# Mutating a minibinder against human Stonin-2

The target was human Stonin-2 (STON2).

Target sequence: EEEITVDVRDEFSGIVSKGDNQILQHHVLTRIHILSFLSGLAECRLGLNDILVKGNEIVLRQDIMPTTTTKWIKLHECRFHGCVDEDVFHNSRVILFNPLDACRFELMRFRTVFAEKTLPFTLRTATSVNGAEVEVQSWLRMSTGFSANRDPLTQVPCENVMIRYPVPSEWVKNFRRESVLGEKSLKAKVNRGASFGSTSVSGSEPVMRVTLGTAKYEHAFNSIVWRINRLPDKNSASGHPHCFFCHLELGSDREVPSRFANHVNVEFSMPTTSASKASVRSISVEDKTDVRKWVNYSAHYSYQVALGSIW

Starting minibinder sequence: KTKTVKLKVEGMDGPSKEAFRDAMKILEALSKLPGVESVRVFIEDGTVYVIYDPSKTSPEEIIKAIEEAGFKAELVSVEEK

Predicted complex (target, then binder):
Amino acid sequence: EEEITVDVRDEFSGIVSKGDNQILQHHVLTRIHILSFLSGLAECRLGLNDILVKGNEIVLRQDIMPTTTTKWIKLHECRFHGCVDEDVFHNSRVILFNPLDACRFELMRFRTVFAEKTLPFTLRTATSVNGAEVEVQSWLRMSTGFSANRDPLTQVPCENVMIRYPVPSEWVKNFRRESVLGEKSLKAKVNRGASFGSTSVSGSEPVMRVTLGTAKYEHAFNSIVWRINRLPDKNSASGHPHCFFCHLELGSDREVPSRFANHVNVEFSMPTTSASKASVRSISVEDKTDVRKWVNYSAHYSYQVALGSIW
Amino acid sequence: KTKTVKLKVEGMDGPSKEAFRDAMKILEALSKLPGVESVRVFIEDGTVYVIYDPSKTSPEEIIKAIEEAGFKAELVSVEEK
Repeated sequence: EEEITVDVRDEFSGIVSKGDNQILQHHVLTRIHILSFLSGLAECRLGLNDILVKGNEIVLRQDIMPTTTTKWIKLHECRFHGCVDEDVFHNSRVILFNPLDACRFELMRFRTVFAEKTLPFTLRTATSVNGAEVEVQSWLRMSTGFSANRDPLTQVPCENVMIRYPVPSEWVKNFRRESVLGEKSLKAKVNRGASFGSTSVSGSEPVMRVTLGTAKYEHAFNSIVWRINRLPDKNSASGHPHCFFCHLELGSDREVPSRFANHVNVEFSMPTTSASKASVRSISVEDKTDVRKWVNYSAHYSYQVALGSIW
Repeated sequence: KTKTVKLKVEGMDGPSKEAFRDAMKILEALSKLPGVESVRVFIEDGTVYVIYDPSKTSPEEIIKAIEEAGFKAELVSVEEK
């Protein structure tokens, strides 16, 4: 059977403000991959929701592939695989190409902007130092359009949410082996958590608590990592926070650095949607009328919540 | 306030290099016509939708522009927006 699959993946990166997570700066990089199984010399044409064709569109077929969005996007710094005729793109904004058969490849990439005003949730973080005691607290709240009160059939989840709290290098010298700090330490989080104090003799083990997901120190990131499989959860009403708490007692005040982490890293994926609302409006294969056409969308978000100076 | 005219262009009946090139010529010709705000050309069947300002142009002028570009077009319908 003859078919072509188009994968559209957005990668959002940026920095957001401390309390209300307003987007301070951001970038979206969109990559489009093709996998095709077509006989003969198969010349393909792809049409995106490029704002430059909004008033002058060549529609390659009448029935638009799965999403006929009304949003139009700006494409900046387009880069193409060698199989694309760039002159046709510059004259018409149609991507004309001859795909590599049975081989998934990146057709093109471009930069664009985030299509919404707000992210799916906000993360407020507070830190305090009192003598040798260090506390970190976070409150995660779903944005209005992403709460558990929405119809789950129309709501795209945030998956594999990872919130990383960088740990100062001065504290790492007292970390036990990563296996001791792993899943077993979560069983004792009410009484004791993973130890990352100054010494085993003078410090107490940190206490880490979460109301959703898990939290543990992960050496691969040099961070305490709060992981949540899926948001919203059944308890993720718009105003209801999910909480993270960490308390650490160091051996002495001298071990508290004069400055430590001024940001928190947030990372997650959203299937079946795009961050920019980049979409395929049409696709055709030269002189073929019975080609199965598939379009998939996904988005990955990776950004920092700026905390400013913590001290 | 604008209107939308639906036209049918003869000879455009599938996704070919010729149909694509013809669609580009039609877009170019209509971009020069004052009052035309939006053009969509469907190359699979030759359907053309034009959003226009009726104080500046008309379906007759739109068809004439297409014909001057070398194509035959028939009026199908006109709708207000």

All structures and binding effects described here were predicted by computation, and none was measured experimentally.

## K6→E and F20→W

Mutating the starting binder with K6→E and F20→W was predicted to be helpful, and this variant became the incumbent, the design on which further mutations were made. In binder helix 1, F20 had rested against target R45, I58 and V94. W20 kept R45 and I58 and reached S284 in place of V94, plausibly because its larger ring spanned more surface. Binder position 6, in strand 1, made no lasting target contact, so tryptophan was the likelier contributor, though it was not tested alone.

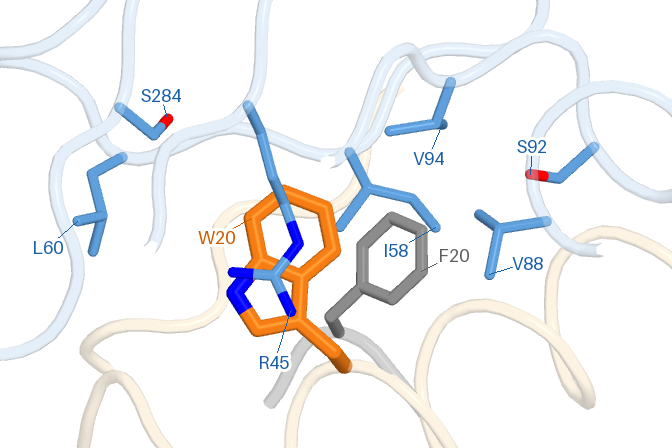
F20→W, with the old side chain gray, the new one orange, and target residues including R45, I58, V94 and S284 blue. Throughout, dashed lines are the polar contacts of just the one model drawn; a bond that most other predictions lack is treated as absent in the text.

## W20→F and F42→W

The variant carrying W20→F and F42→W ranked far worse than the incumbent. Binder F42, in strand 2, had lain against target V59 and R61. With one aromatic side chain shrunk and the other enlarged, the binder could not be placed reliably, leaving no new contacts to interpret.

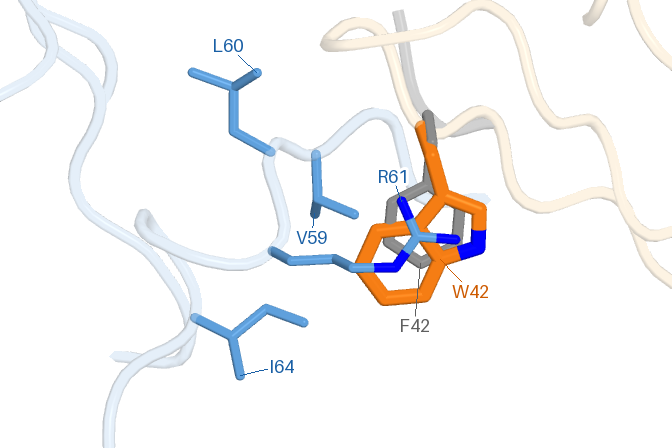
F42→W beside target V59, L60, R61 and I64.

## P15→L and F42→D

Together, P15→L and F42→D were predicted to be very damaging. In the incumbent, the loop residue P15 met target L60, while F42 covered target V59 and R61. The variant had no dependable binding arrangement. Aspartate might seem a good partner for arginine, but it could not supply the ring's nonpolar surface, a possible reason for the loss.

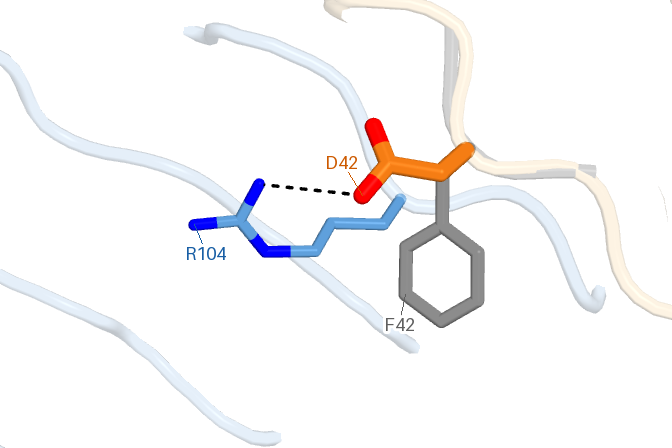
F42→D with target R104, the old binder superimposed on the new pose.

## W20→F, E28→Y and K32→E

A large drop in rank followed W20→F, E28→Y and K32→E, all in helix 1. Where W20 had contacted target R45, I58 and S284, F20 retained only I58. Binder Y28 gained a glancing contact with target N91, and position 32 stayed out of the interface. The smaller ring offered the simplest explanation, although the other mutations could have contributed.

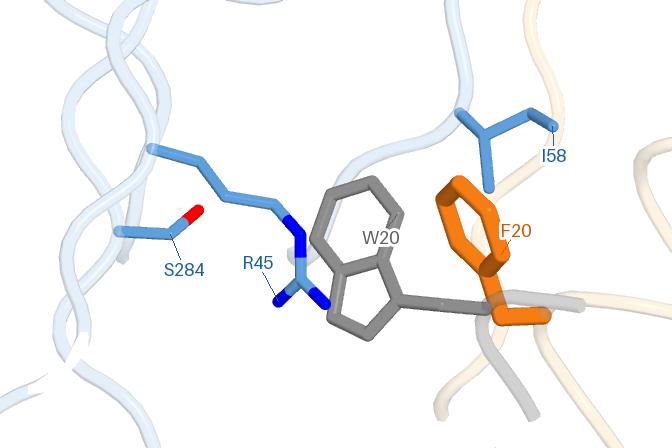
W20→F near target R45, I58 and S284.

## P15→L, W20→F and V41→I

Combining P15→L, W20→F and V41→I was predicted to be harmful. Binder L15 gave up proline's contact with target L60 and only grazed D287 and T289, while F20 again fell short of target S284. In strand 2, I41 preserved valine's backbone hydrogen bonds to target E57 and V59 and its contact with I58, so suspicion fell mainly on the other two mutations.

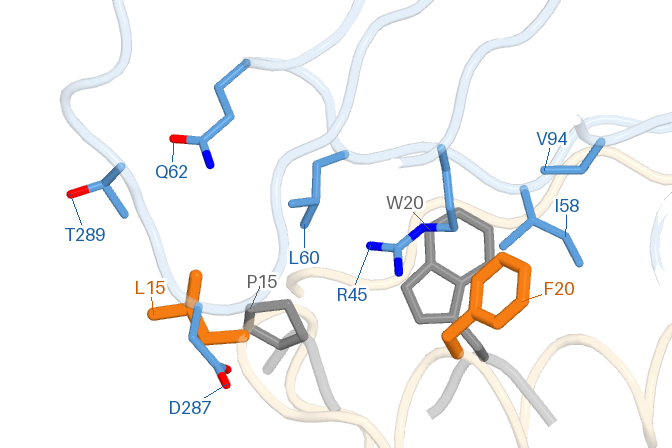
W20→F and P15→L amid target residues including R45, I58, L60 and D287.

## M24→Y, F42→L and E44→L

With M24→Y, F42→L and E44→L, the binder ranked much worse. All three altered interface residues: M24 had touched target I58 and S92, F42 had covered V59 and R61, and the loop residue E44 had formed a salt bridge with target R61 and a hydrogen bond to its backbone. The new complex was too uncertain to show which change mattered most.

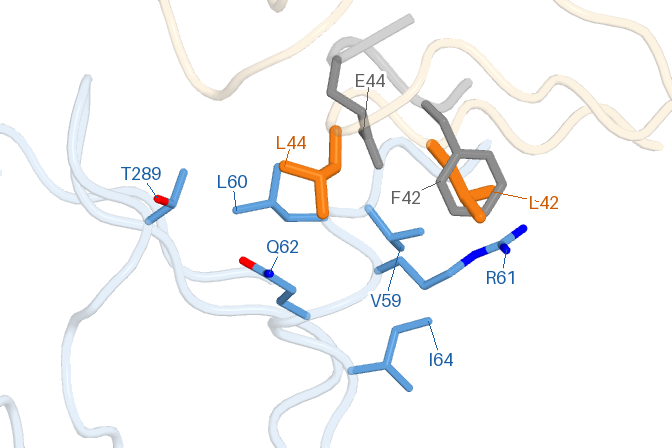
E44→L and F42→L around target V59, L60, R61 and their neighbours.

## S16→T, L27→M and E37→K

The mutations S16→T, L27→M and E37→K were predicted to be advantageous and were carried forward. In helix 1, L27 had contacted target N56 and I58; M27 added E57, perhaps because its flexible, unbranched chain followed the surface better. Binder T16 newly brushed target D287, as K37 did target K54 and N56. Elsewhere, binder T47 gained a hydrogen bond to target R61, while V39 lost its backbone bond to target G55. No single mutation could be credited.

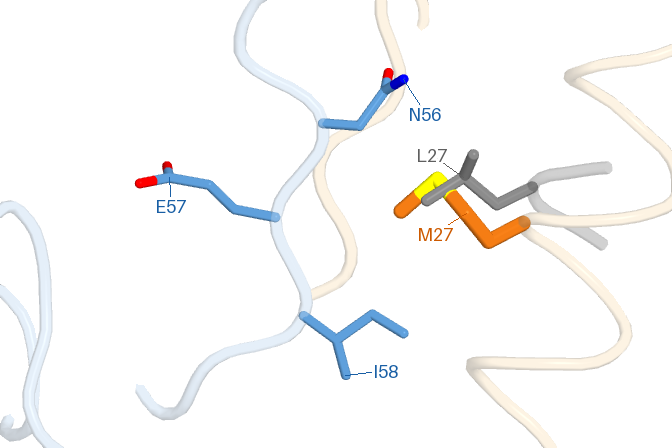
L27→M alongside target N56, E57 and I58.

## M24→R and K25→E

In helix 1, M24→R and K25→E were predicted to be tolerated, but brought no gain and were not kept. R24 only skimmed target I58, against which methionine had settled, and binder V41 also lost contact with it. Position 25 engaged the target in neither design. Close packing at position 24 therefore appeared dispensable here.

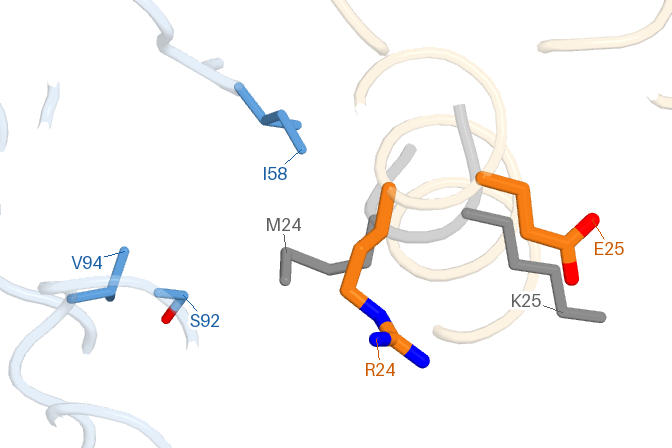
M24→R and K25→E with target I58, S92 and V94.

## P15→Y, K17→R and S31→Q

The ranking hardly moved with P15→Y, K17→R and S31→Q, so the incumbent stayed. In helix 1, K17 had simply leaned on target E286, whereas R17 formed salt bridges with target E43 and E286. Binder Q31 lightly touched target N56. However, Y15 kept only target L60, losing proline's contacts with D287 and T289, including a backbone hydrogen bond to D287. Gains and losses may have cancelled.

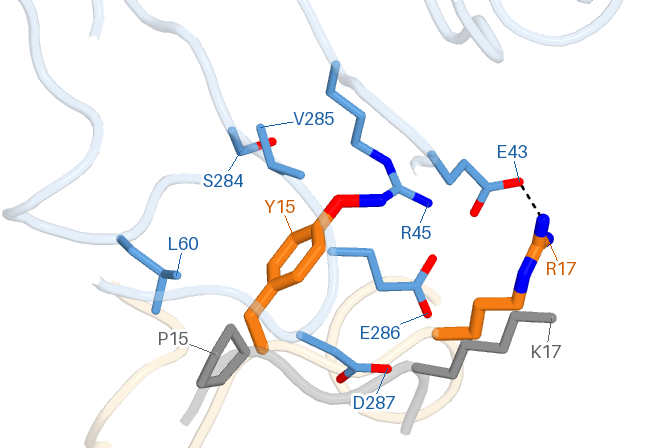
P15→Y and K17→R among target residues including E43, L60, E286 and D287.

## D13→R, K17→R, R21→E and S31→Q

The variant with D13→R, K17→R, R21→E and S31→Q ranked slightly better and became the incumbent. Binder R17 made a salt bridge with target E43 and a backbone hydrogen bond with E286, although it also approached the like charge of target R45. Binder Q31 grazed target N56, and positions 13 and 21 had no persistent partners. Binder V39 regained its bond to target G55, while F42 lost target I64 and T47 lost its bond to target R61. These trades were consistent with a small net benefit of uncertain origin.

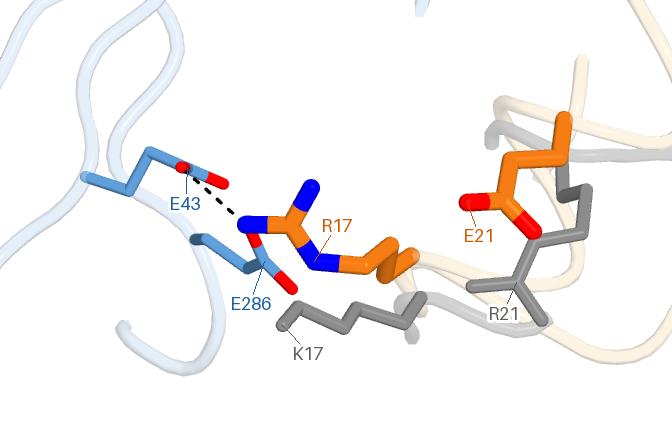
K17→R and R21→E with target E43 and E286.

## R13→D, P15→M and I43→L

The loop mutations R13→D, P15→M and I43→L were predicted to be harmless, without displacing the incumbent. M15 retained target L60 and added K288 and T289. L43 kept its contact with L60 and backbone bond to target V59, and added I58. Position 13 remained unengaged, and binder R17 gained a salt bridge with target D85. The richer contacts did not explain the unchanged rank.

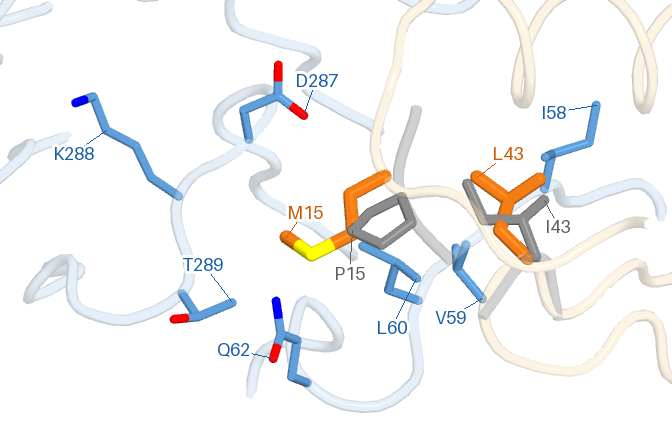
P15→M and I43→L near target residues including I58, L60, K288 and T289.

## R13→D, E18→R and S38→A

Introducing R13→D, E18→R and S38→A left the rank about level, and the incumbent was retained. Binder positions 13 and 18 had no stable target contact before or after. In strand 2, A38 sat against target G55 as serine had, suggesting that the hydroxyl was unnecessary. Binder V39 lost its bond to G55 and R40 its packing against target E57, at little apparent cost.

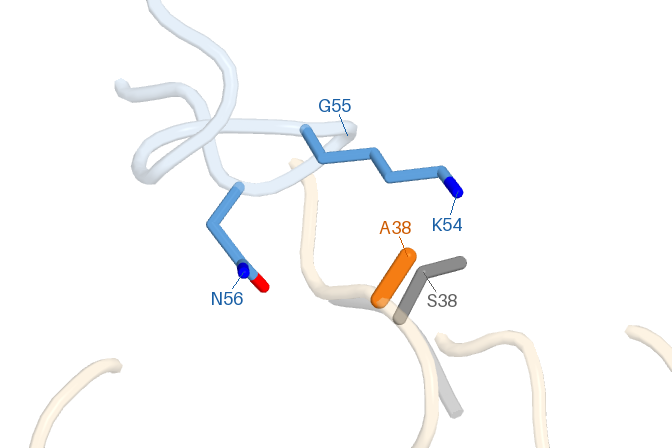
S38→A next to target K54, G55 and N56.

## K3→V, R13→D and E80→T

K3→V, R13→D and E80→T were predicted to be neutral and were not adopted. These binder positions, in strand 1, a loop and strand 4, held no lasting contact with the target in either form, which fitted the outcome. Binder R40 again lost its packing against target E57.

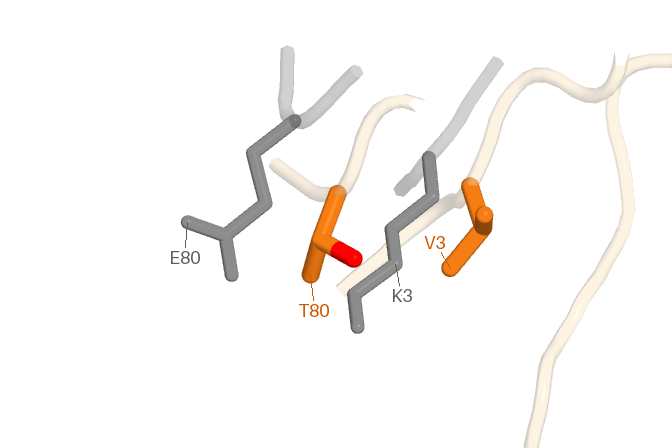
K3→V and E80→T, with no target residue near enough to draw.

## P15→L and F42→L

The pair P15→L and F42→L was predicted to be severely harmful. Binder L15 still met target L60, but L42 kept only R61 and lost V59. The salt bridge from binder R17 to target E43 and the backbone bond from V39 to target G55 also disappeared. Leucine may have been too small to replace the flat ring, although P15→L, which appeared only in losing variants, could have shared the blame.

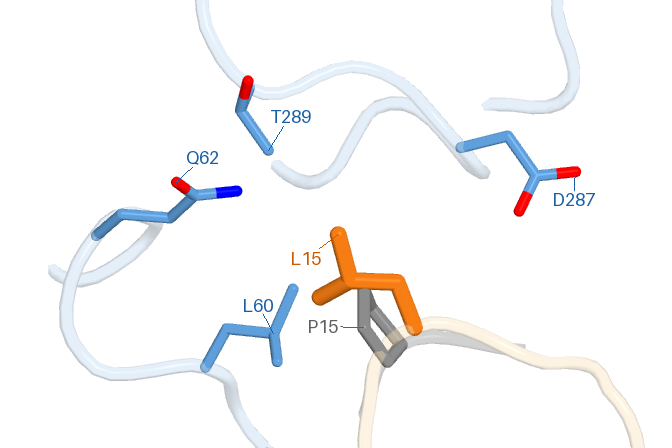
P15→L with target L60, Q62, D287 and T289.

## The final design

The best design overall carried K6→E, D13→R, S16→T, K17→R, F20→W, R21→E, L27→M, S31→Q and E37→K. It ranked far better than the start, and its interface was predicted with confidence.

Final sequence: KTKTVELKVEGMRGPTREAWEDAMKIMEALQKLPGVKSVRVFIEDGTVYVIYDPSKTSPEEIIKAIEEAGFKAELVSVEEK

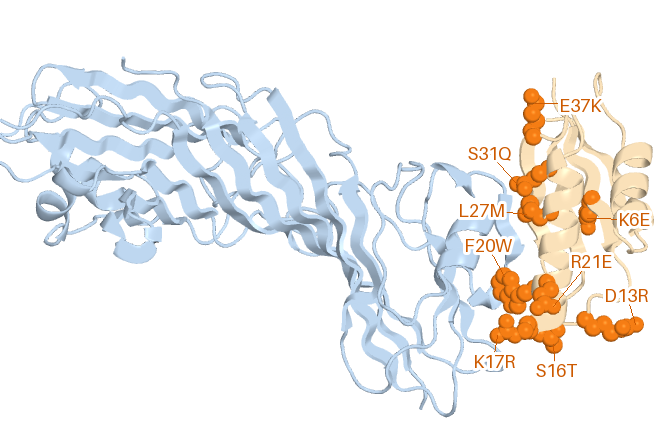
The final complex, with the target pale blue, the binder pale orange and side chains that differ from the start as orange spheres.

## What the predictions favored

The predictions favored a binder whose V39, V41 and I43 paired backbone to backbone with target G55, E57 and V59, while helix 1 covered target I58 with W20, A23, M24 and M27. The preferred side chains were a large aromatic at binder position 20, phenylalanine at 42 across target V59 and R61, and possibly a flexible nonpolar chain at 27. Complementary charges surrounded this core: binder R17 met target E43, R40 met target E57, and the acidic E44 and D45 met target R61.

The changes to avoid were returning W20 to phenylalanine, replacing F42 with tryptophan, aspartate or leucine, and perhaps placing leucine at 15, although each was tested only alongside other mutations. Tyrosine or methionine at 15, arginine at 24, alanine at 38 and leucine at 43 appeared tolerated, but extra contacts alone did not ensure better predicted binding.